Scientist: The target is a STAS/SEC14 domain-containing protein from Flavobacteriales: MSNLLTFPFGKVTVHDNYIIVVMNEGIVVTPDFNSVLEDIAKTYFSNKAFVYITHRINSYSVDPNIYFKTSQITNLKGFAVVTGDKLYRDNVALEKTFFSKPFKSFAQLNKAIDWANNLLESN

The starting nanobody, numbered sequentially along its chain, is: EVQLVESGGGLVQPGGSLRLSCAASGGTFSNAVMGWFRQAPGKEREFVAAIITSSGGTAYADSVKGRFTISADNSKNTAYLQMNSLKPEDTAVYYCAKSSDVRRIDWGQGTLVTVSS

Structure prediction before any mutation:
Amino acid sequence: MSNLLTFPFGKVTVHDNYIIVVMNEGIVVTPDFNSVLEDIAKTYFSNKAFVYITHRINSYSVDPNIYFKTSQITNLKGFAVVTGDKLYRDNVALEKTFFSKPFKSFAQLNKAIDWANNLLESN
Amino acid sequence: EVQLVESGGGLVQPGGSLRLSCAASGGTFSNAVMGWFRQAPGKEREFVAAIITSSGGTAYADSVKGRFTISADNSKNTAYLQMNSLKPEDTAVYYCAKSSDVRRIDWGQGTLVTVSS
Repeated sequence: MSNLLTFPFGKVTVHDNYIIVVMNEGIVVTPDFNSVLEDIAKTYFSNKAFVYITHRINSYSVDPNIYFKTSQITNLKGFAVVTGDKLYRDNVALEKTFFSKPFKSFAQLNKAIDWANNLLESN
Repeated sequence: EVQLVESGGGLVQPGGSLRLSCAASGGTFSNAVMGWFRQAPGKEREFVAAIITSSGGTAYADSVKGRFTISADNSKNTAYLQMNSLKPEDTAVYYCAKSSDVRRIDWGQGTLVTVSS
């Protein structure tokens, strides 16, 4: 069972082990988003780990300072970016340098979901 | 359109220093990530250093920590890479990169650094 949460910045679908975030066209994602993410982590993942999956369907900007604080969320174990195109391999090259936990890009959403589930399996 | 012009490459002896510059034009500099990558002959391009222009936050590849320093001057729309204690393994074409949108990264044309005795 998944829950859909709608915000001014976009939509978050909460699954058992991961969230899927779709940001709206043209927004700027700032560190204020971390408060929303912390609330989600507390409300839906209070006693378990999860993975953040961002499905980049739209064009938007990210203030990269967010990644320092996002890395500090204790039960967040990884960050997956789904871009959908080979030409976007380099797109995350600079962003991942500021994230201190596993950070990986994918062409397909199902591959990111597989990675998330594998990452959360202990050993 | 974003244009990135690297300068400062050259030939230097092991243990020497160089300072690379990357002048950006077009687009927004004050809300960007500027970075340096390098590519040695026969190898894949690898990350070297990055800076967040709004806050000054930095990241470095392990192979250059303590030897290289990235900085930015927002008034000149320019990022710098100070390279100290250079080793033959640092020989590469160094590329400046700029990202200000999740779907785009802009690349310079590169500047050659050769470290040789």

Colleague: All structures and binding outcomes here are computed predictions, not measurements.

Scientist: In the binder's CDR2, Ile52 rests against target Pro64, Asn65, Phe68 and Phe98, while Thr58 grazes that Phe98. Is the I52L, T58I mutant expected to keep, gain or lose binding?

Colleague: It is expected to bind less well, so neither substitution is kept. No reliable binding pose emerges, and the two effects cannot be separated.

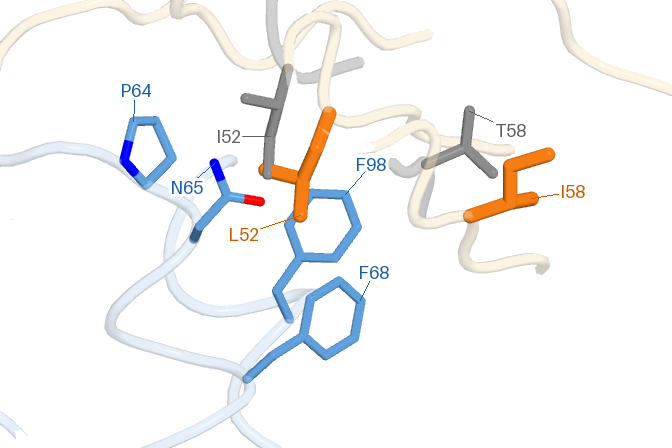
I52L and T58I beside target Pro64, Asn65, Phe68 and Phe98, with old side chains gray, new ones orange and target residues blue. Throughout, dashed lines are the polar contacts of just the one model drawn; only those that persist from model to model count as bonds in the text.

Scientist: Binder Thr53 has no stable contact with the target. Does T53V improve affinity?

Colleague: No, predicted affinity is about steady, and the parent sequence stays. Valine makes no lasting contact either, so the hydroxyl seems dispensable.

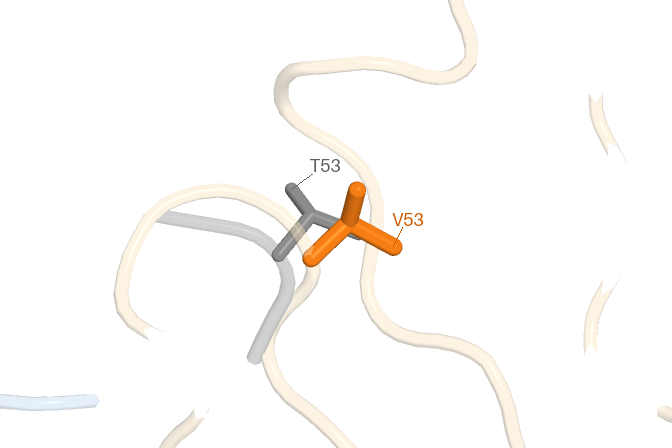
T53V, with no target residue near enough to draw.

Scientist: Binder Arg103, in CDR3, hydrogen-bonds to the backbone of target Arg56 and Ile57 and lies against Asn58, Ser59 and Tyr88. Binder Asp101 skims target Ser59 to Ser61. Which way would I52G, D101E and R103S together move binding?

Colleague: Sharply downward in the prediction, with no credible pose, so all are dropped. Cutting back two contacting side chains may be responsible, but neither is isolated.

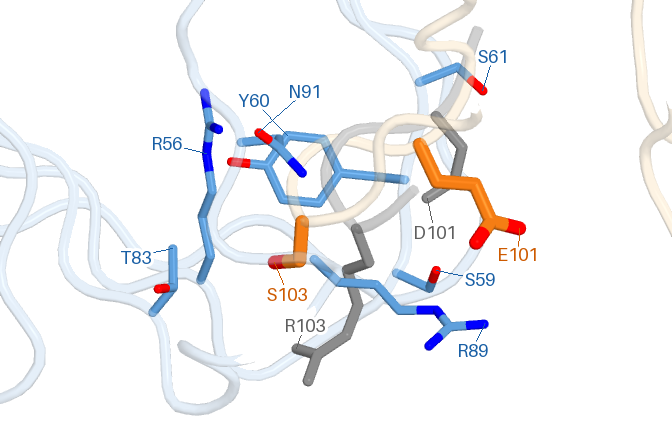
R103S and D101E near target Arg56, Ser59, Tyr60, Ser61 and Asn91.

Scientist: Binder Ala97 brushes target Leu94, and binder Ile105 meets target Asp90 and Leu94. What happens to affinity with A97P, R103Y and I105Y?

Colleague: Predicted affinity falls, and the parent sequence stands. The mutant cannot be placed with confidence, so any strain from proline or crowding from the rings is conjecture.

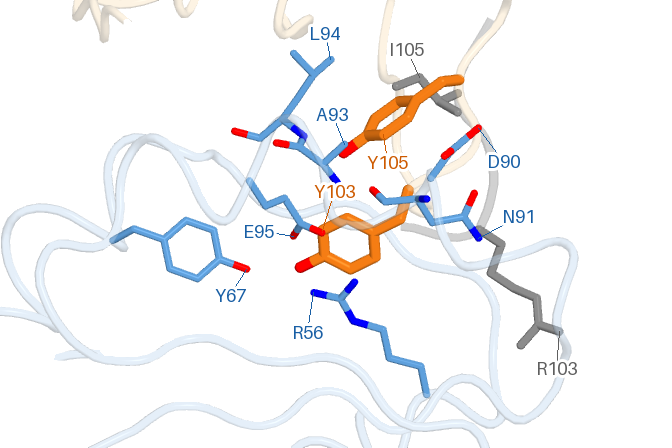
R103Y and I105Y laid onto the parent's pose, near target Arg56, Asp90, Asn91 and Leu94.

Scientist: Val33 in CDR1 touches target Pro64, Leu94 and Phe98. How would you classify binding with V33M?

Colleague: Greatly increased, as modelled, and this becomes the parent sequence. Methionine keeps those partners and also reaches target Glu95. Its longer, flexible side chain probably fills this largely hydrophobic patch better. Elsewhere, binder Ala97 settles against target Leu94.

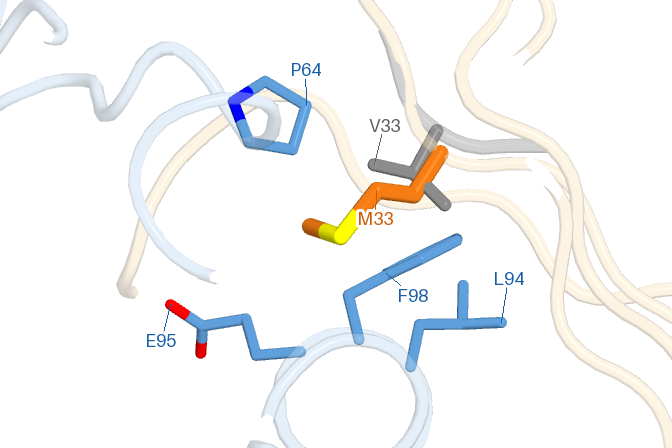
V33M among target Pro64, Leu94, Glu95 and Phe98.

Scientist: Val102 in CDR3 sits against target Arg56, Tyr60 and Val62. How would you characterise V102F?

Colleague: Neutral: computed binding is about the same, so valine stays. The ring retains target Arg56 and Tyr60 but loses Val62, and the backbone hydrogen bond switches from target Arg56 to Asn91. Extra bulk appears only to trade contacts.

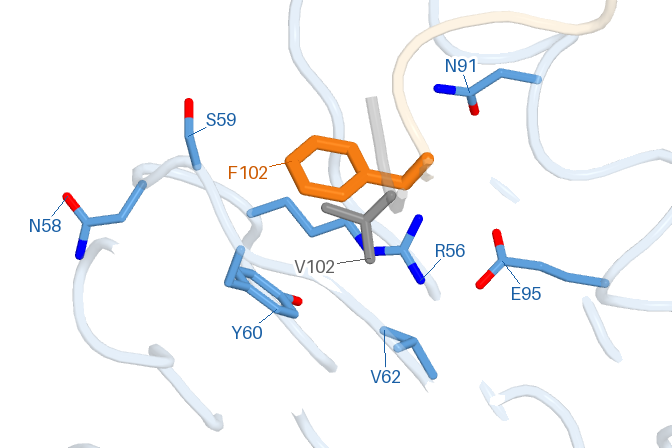
V102F near target Arg56, Tyr60, Val62 and Asn91.

Scientist: Binder Ile105 still lies on target Asp90 and Leu94. Should I105F keep, gain or lose binding?

Colleague: It is predicted to weaken binding and is set aside. Phenylalanine adds target Asn91, but binder Ala97 loses target Leu94 and binder Val102 loses target Val62. The ring may push its neighbours out of place.

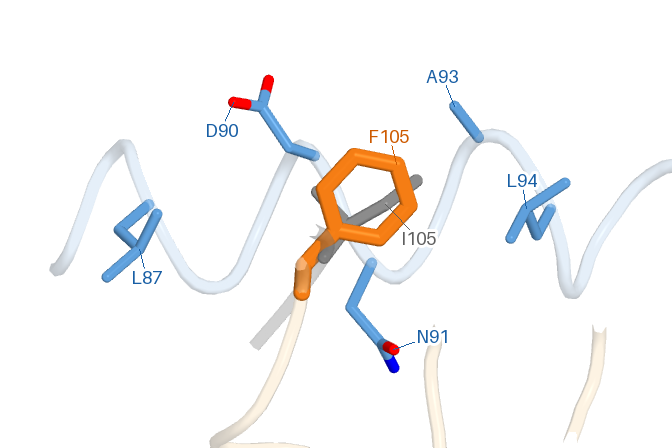
I105F beside target Asp90, Asn91 and Leu94.

Scientist: Does A97I improve affinity, where the binder's alanine meets target Leu94?

Colleague: No, predicted affinity drops, so alanine remains. Isoleucine touches the same leucine, but the binder's framework Phe37 loses target Ala93 and Leu94. Despite gains elsewhere, the branched side chain may wedge this part of the interface apart.

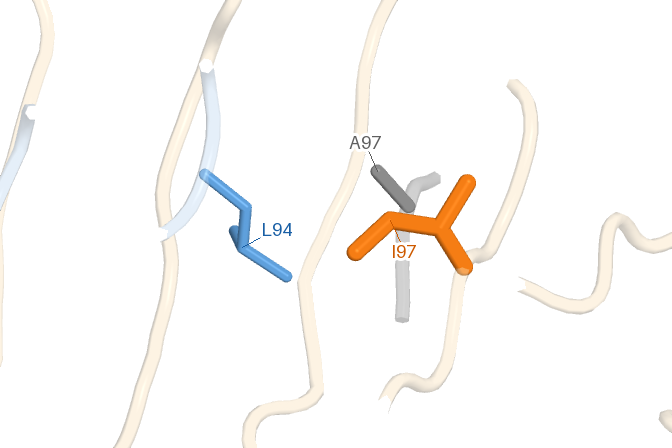
A97I next to target Leu94.

Scientist: Binder Gly57 only grazes target Phe68 and Phe98, binder Ala59 rests on target Thr97 and Phe98, and binder Asp101 skims target Tyr60. In what direction would G57K, A59G and D101T move binding?

Colleague: Strongly upward, by prediction, and all three enter the parent sequence. The lysine lies along both phenylalanines, while the new glycine makes only faint contact. The threonine hydrogen-bonds to target Ser59, leans on Tyr60 and bonds to Asn91 through its own backbone. Binder Asn31 also gains target Asp63 and Pro64, and binder Met33 gains target Tyr67. The loops may seat better together, but no single substitution can take the credit.

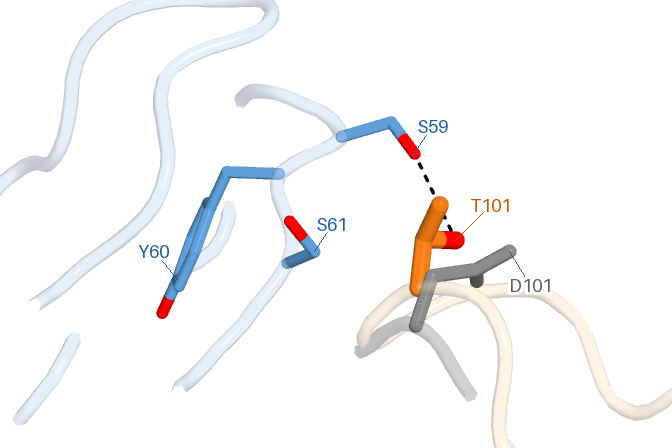
D101T beside target Ser59, Tyr60 and Ser61.

Scientist: Binder Asn31 now hydrogen-bonds to target Asp63 and Asn65. Binder Gly59 hardly reaches target Thr97 and Phe98, and binder Arg104 brushes target Asn91. What happens with N31D, G59A and R104F?

Colleague: Modelled affinity falls steeply, and none is kept. Aspartate loses both hydrogen bonds, alanine regains its old contacts, and phenylalanine stays peripheral. Repulsion from target Asp63 is plausible, though the other substitutions may contribute.

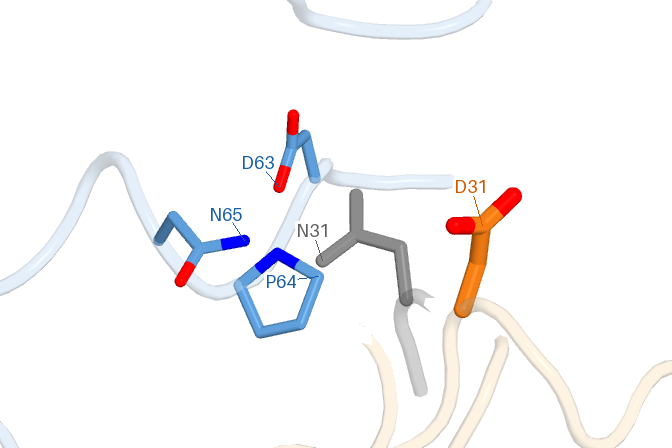
N31D facing target Asp63, Pro64 and Asn65.

Scientist: Binder Arg103 bonds to the backbone of target Arg56 and Ile57, while binder Arg104 hardly engages. Is binding increased, decreased or unchanged by R103Y with R104Y?

Colleague: Decreased, in the prediction, so both arginines stay. Binder Tyr103 keeps the bond to target Arg56 but not Ile57, and binder Tyr104 remains marginal. A new salt bridge from binder Glu44 to target Arg89 apparently fails to compensate. Either substitution could be the cause.

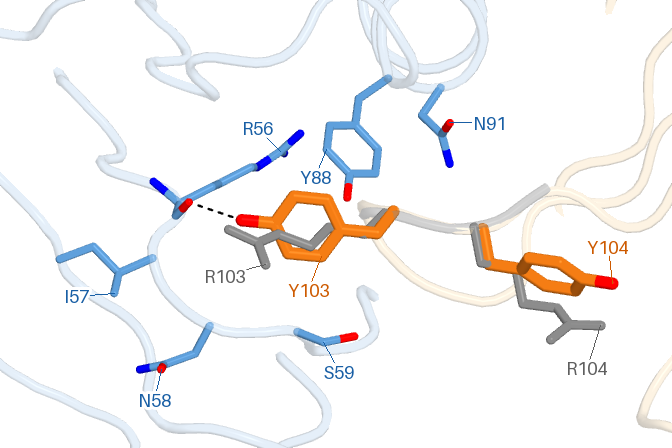
R103Y and R104Y near target Arg56, Ile57, Tyr88 and Asn91.

Scientist: What is the effect of G59Q alone, where the binder's glycine lightly meets target Thr97 and Phe98?

Colleague: Very unfavourable: predicted binding suffers greatly, and glycine stays. Glutamine contacts target Phe98, but binder Asn31, Met33 and Phe37 lose target Pro64, Tyr67 and Asp90, respectively. The latter two losses also occur in the mutant containing G59A, suggesting that a side chain here disturbs how the binder sits.

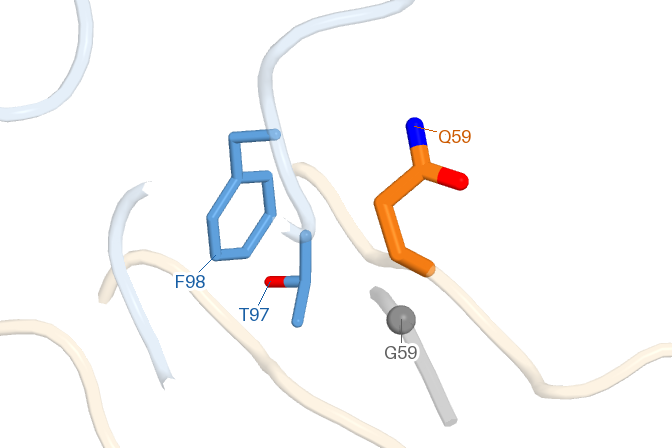
G59Q beside target Thr97 and Phe98.

Scientist: Ser54 in CDR2 hydrogen-bonds to target Asn65. Is S54E likely to keep, gain or lose binding?

Colleague: It is expected to keep it, and is not adopted. Glutamate only brushes that asparagine, so the hydrogen bond seems to contribute little.

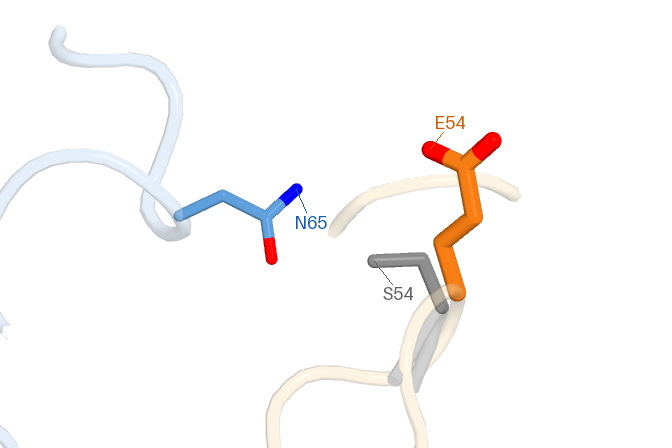
S54E next to target Asn65.

Scientist: Does R103D improve affinity, given the binder arginine's contacts with target Arg56 to Ser59 and Tyr88?

Colleague: No, computed affinity is roughly steady, and the parent sequence is unchanged. Aspartate gives up the bonds to the target backbone but keeps Tyr88 and hydrogen-bonds to Ser59, as binder Thr101 loses its own bond there. For all its contacts, arginine appears replaceable.

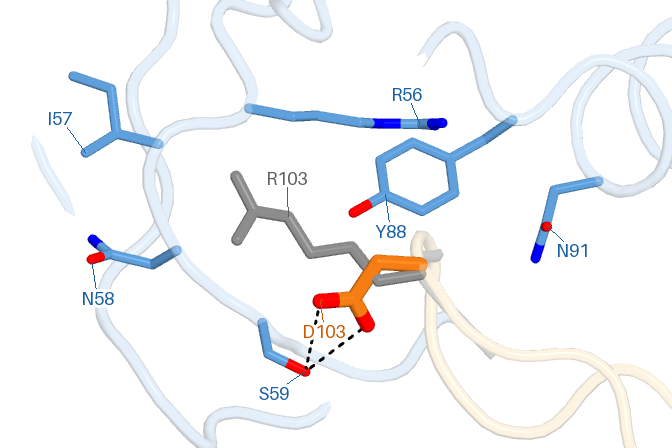
R103D near target Arg56, Ile57, Ser59 and Tyr88.

Scientist: Ser100 in CDR3 just reaches target Ser61. Which way, if any, would S100G move binding?

Colleague: Predicted binding stays about put, so serine remains. Glycine is equally peripheral, suggesting that this side chain does little.

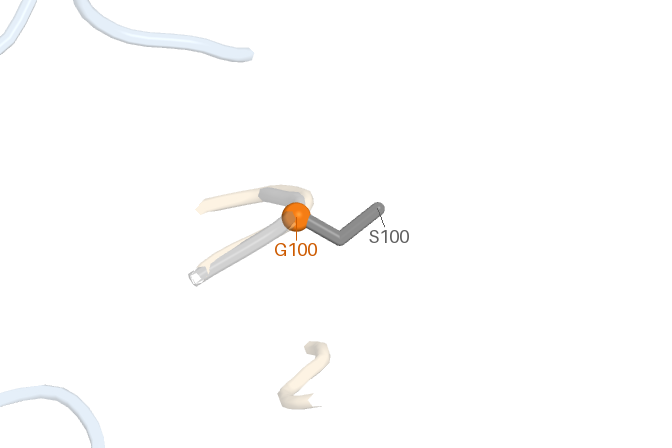
S100G, with no target residue close enough to show.

Scientist: Binder Ile52 now sits against target Pro64 and Phe98. What does I52F do to affinity?

Colleague: Predicted affinity falls sharply, and isoleucine is retained. The ring meets target Asp63 and Pro64 but leaves Phe98, while binder Asn31 and Met33 lose contacts. It is probably too bulky to fit without disturbing CDR1.

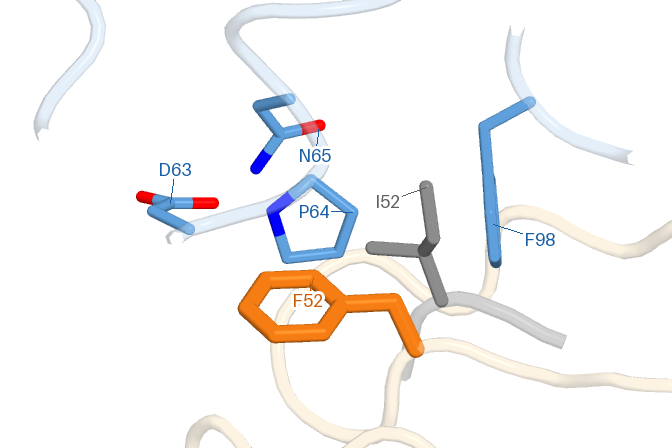
I52F among target Asp63, Pro64, Asn65 and Phe98.

Scientist: Binder Ala32 grazes target Pro64, with binder Ile52 and Ser100 placed as before. How would you classify binding with A32L, I52L and S100E?

Colleague: Greatly decreased, as modelled, so none carries forward. Binder Leu32 stays marginal, Leu52 keeps isoleucine's partners, and Glu100 gains a backbone hydrogen bond to target Ser61. Binder Val102 loses its bond to target Asn91, but the contacts do not explain so large a drop.

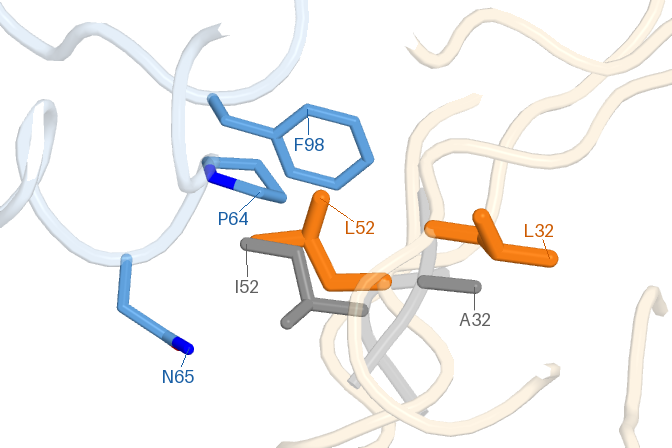
I52L and A32L near target Pro64, Asn65 and Phe98.

Scientist: In CDR3, Ser99 and Ser100 only skim target Leu94 and Ser61, respectively. How would you characterise S99L with S100A?

Colleague: Favourable: predicted binding improves, and both join the parent sequence. Leucine nestles against target Asn91 and Leu94, while alanine remains peripheral. Added hydrophobic contact is a likely reason, though neither substitution is tested alone.

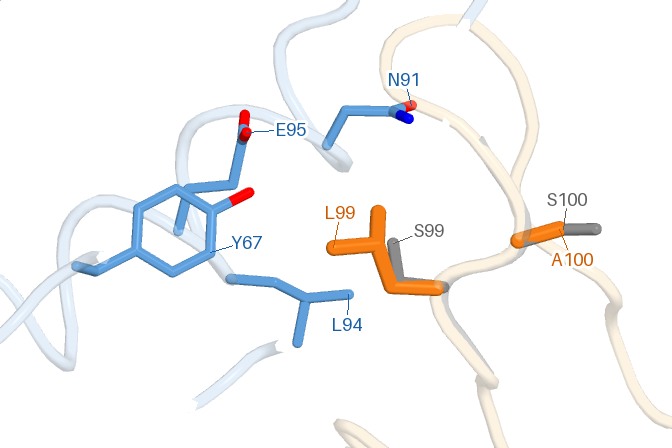
S99L and S100A near target Tyr67, Asn91, Leu94 and Glu95.

Scientist: Ala50 in CDR2 touches target Thr97 and Phe98. Should A50M keep, gain or lose binding?

Colleague: It is expected to bind more weakly, so alanine stays. Methionine adds target Leu94, but binder Met33 loses target Glu95. The two methionines may compete for space.

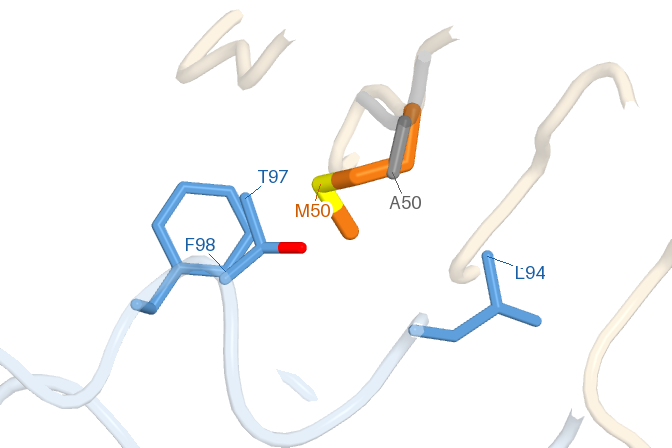
A50M beside target Leu94, Thr97 and Phe98.

Scientist: Which design is best overall?

Colleague: The one carrying V33M, G57K, A59G, S99L, S100A and D101T. It is predicted to bind far better than the starting nanobody, with a confidently modelled interface: EVQLVESGGGLVQPGGSLRLSCAASGGTFSNAMMGWFRQAPGKEREFVAAIITSSGKTGYADSVKGRFTISADNSKNTAYLQMNSLKPEDTAVYYCAKLATVRRIDWGQGTLVTVSS

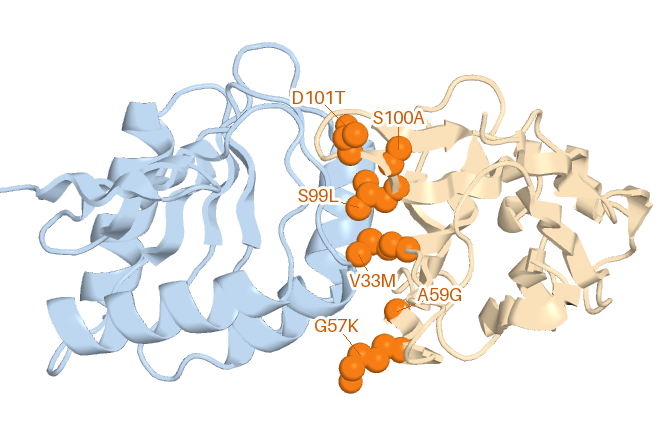
The whole final complex, with the target pale blue, the binder pale orange and the substituted side chains as orange spheres.

Scientist: What does this target want from a binder?

Colleague: The predictions favour well-fitted hydrophobic cover over target Pro64, Leu94 and Phe98. On the binder, flexible Met33 is the clearest single gain, flanked by Ile52, small Ala50 and the framework rings Phe37 and Phe47. Leu99 and the long side chain of Lys57 extend that cover, though each arrives with other substitutions.

Polar contacts surround the patch: binder Asn31 bonds to target Asp63 and Asn65, and binder Arg45 pairs with target Asp90. Binder Thr101, Val102 and Arg103 follow the target loop from Arg56 to Tyr60, partly through backbone bonds. Binder positions 53, 54, 100, 102 and 103 each tolerate the single substitution tried.

The predictions favour avoiding extra bulk at binder positions 50, 52, 59, 97 and 105 and, less certainly, a negative charge at 31. A larger side chain can gain a contact of its own while costing its neighbours theirs.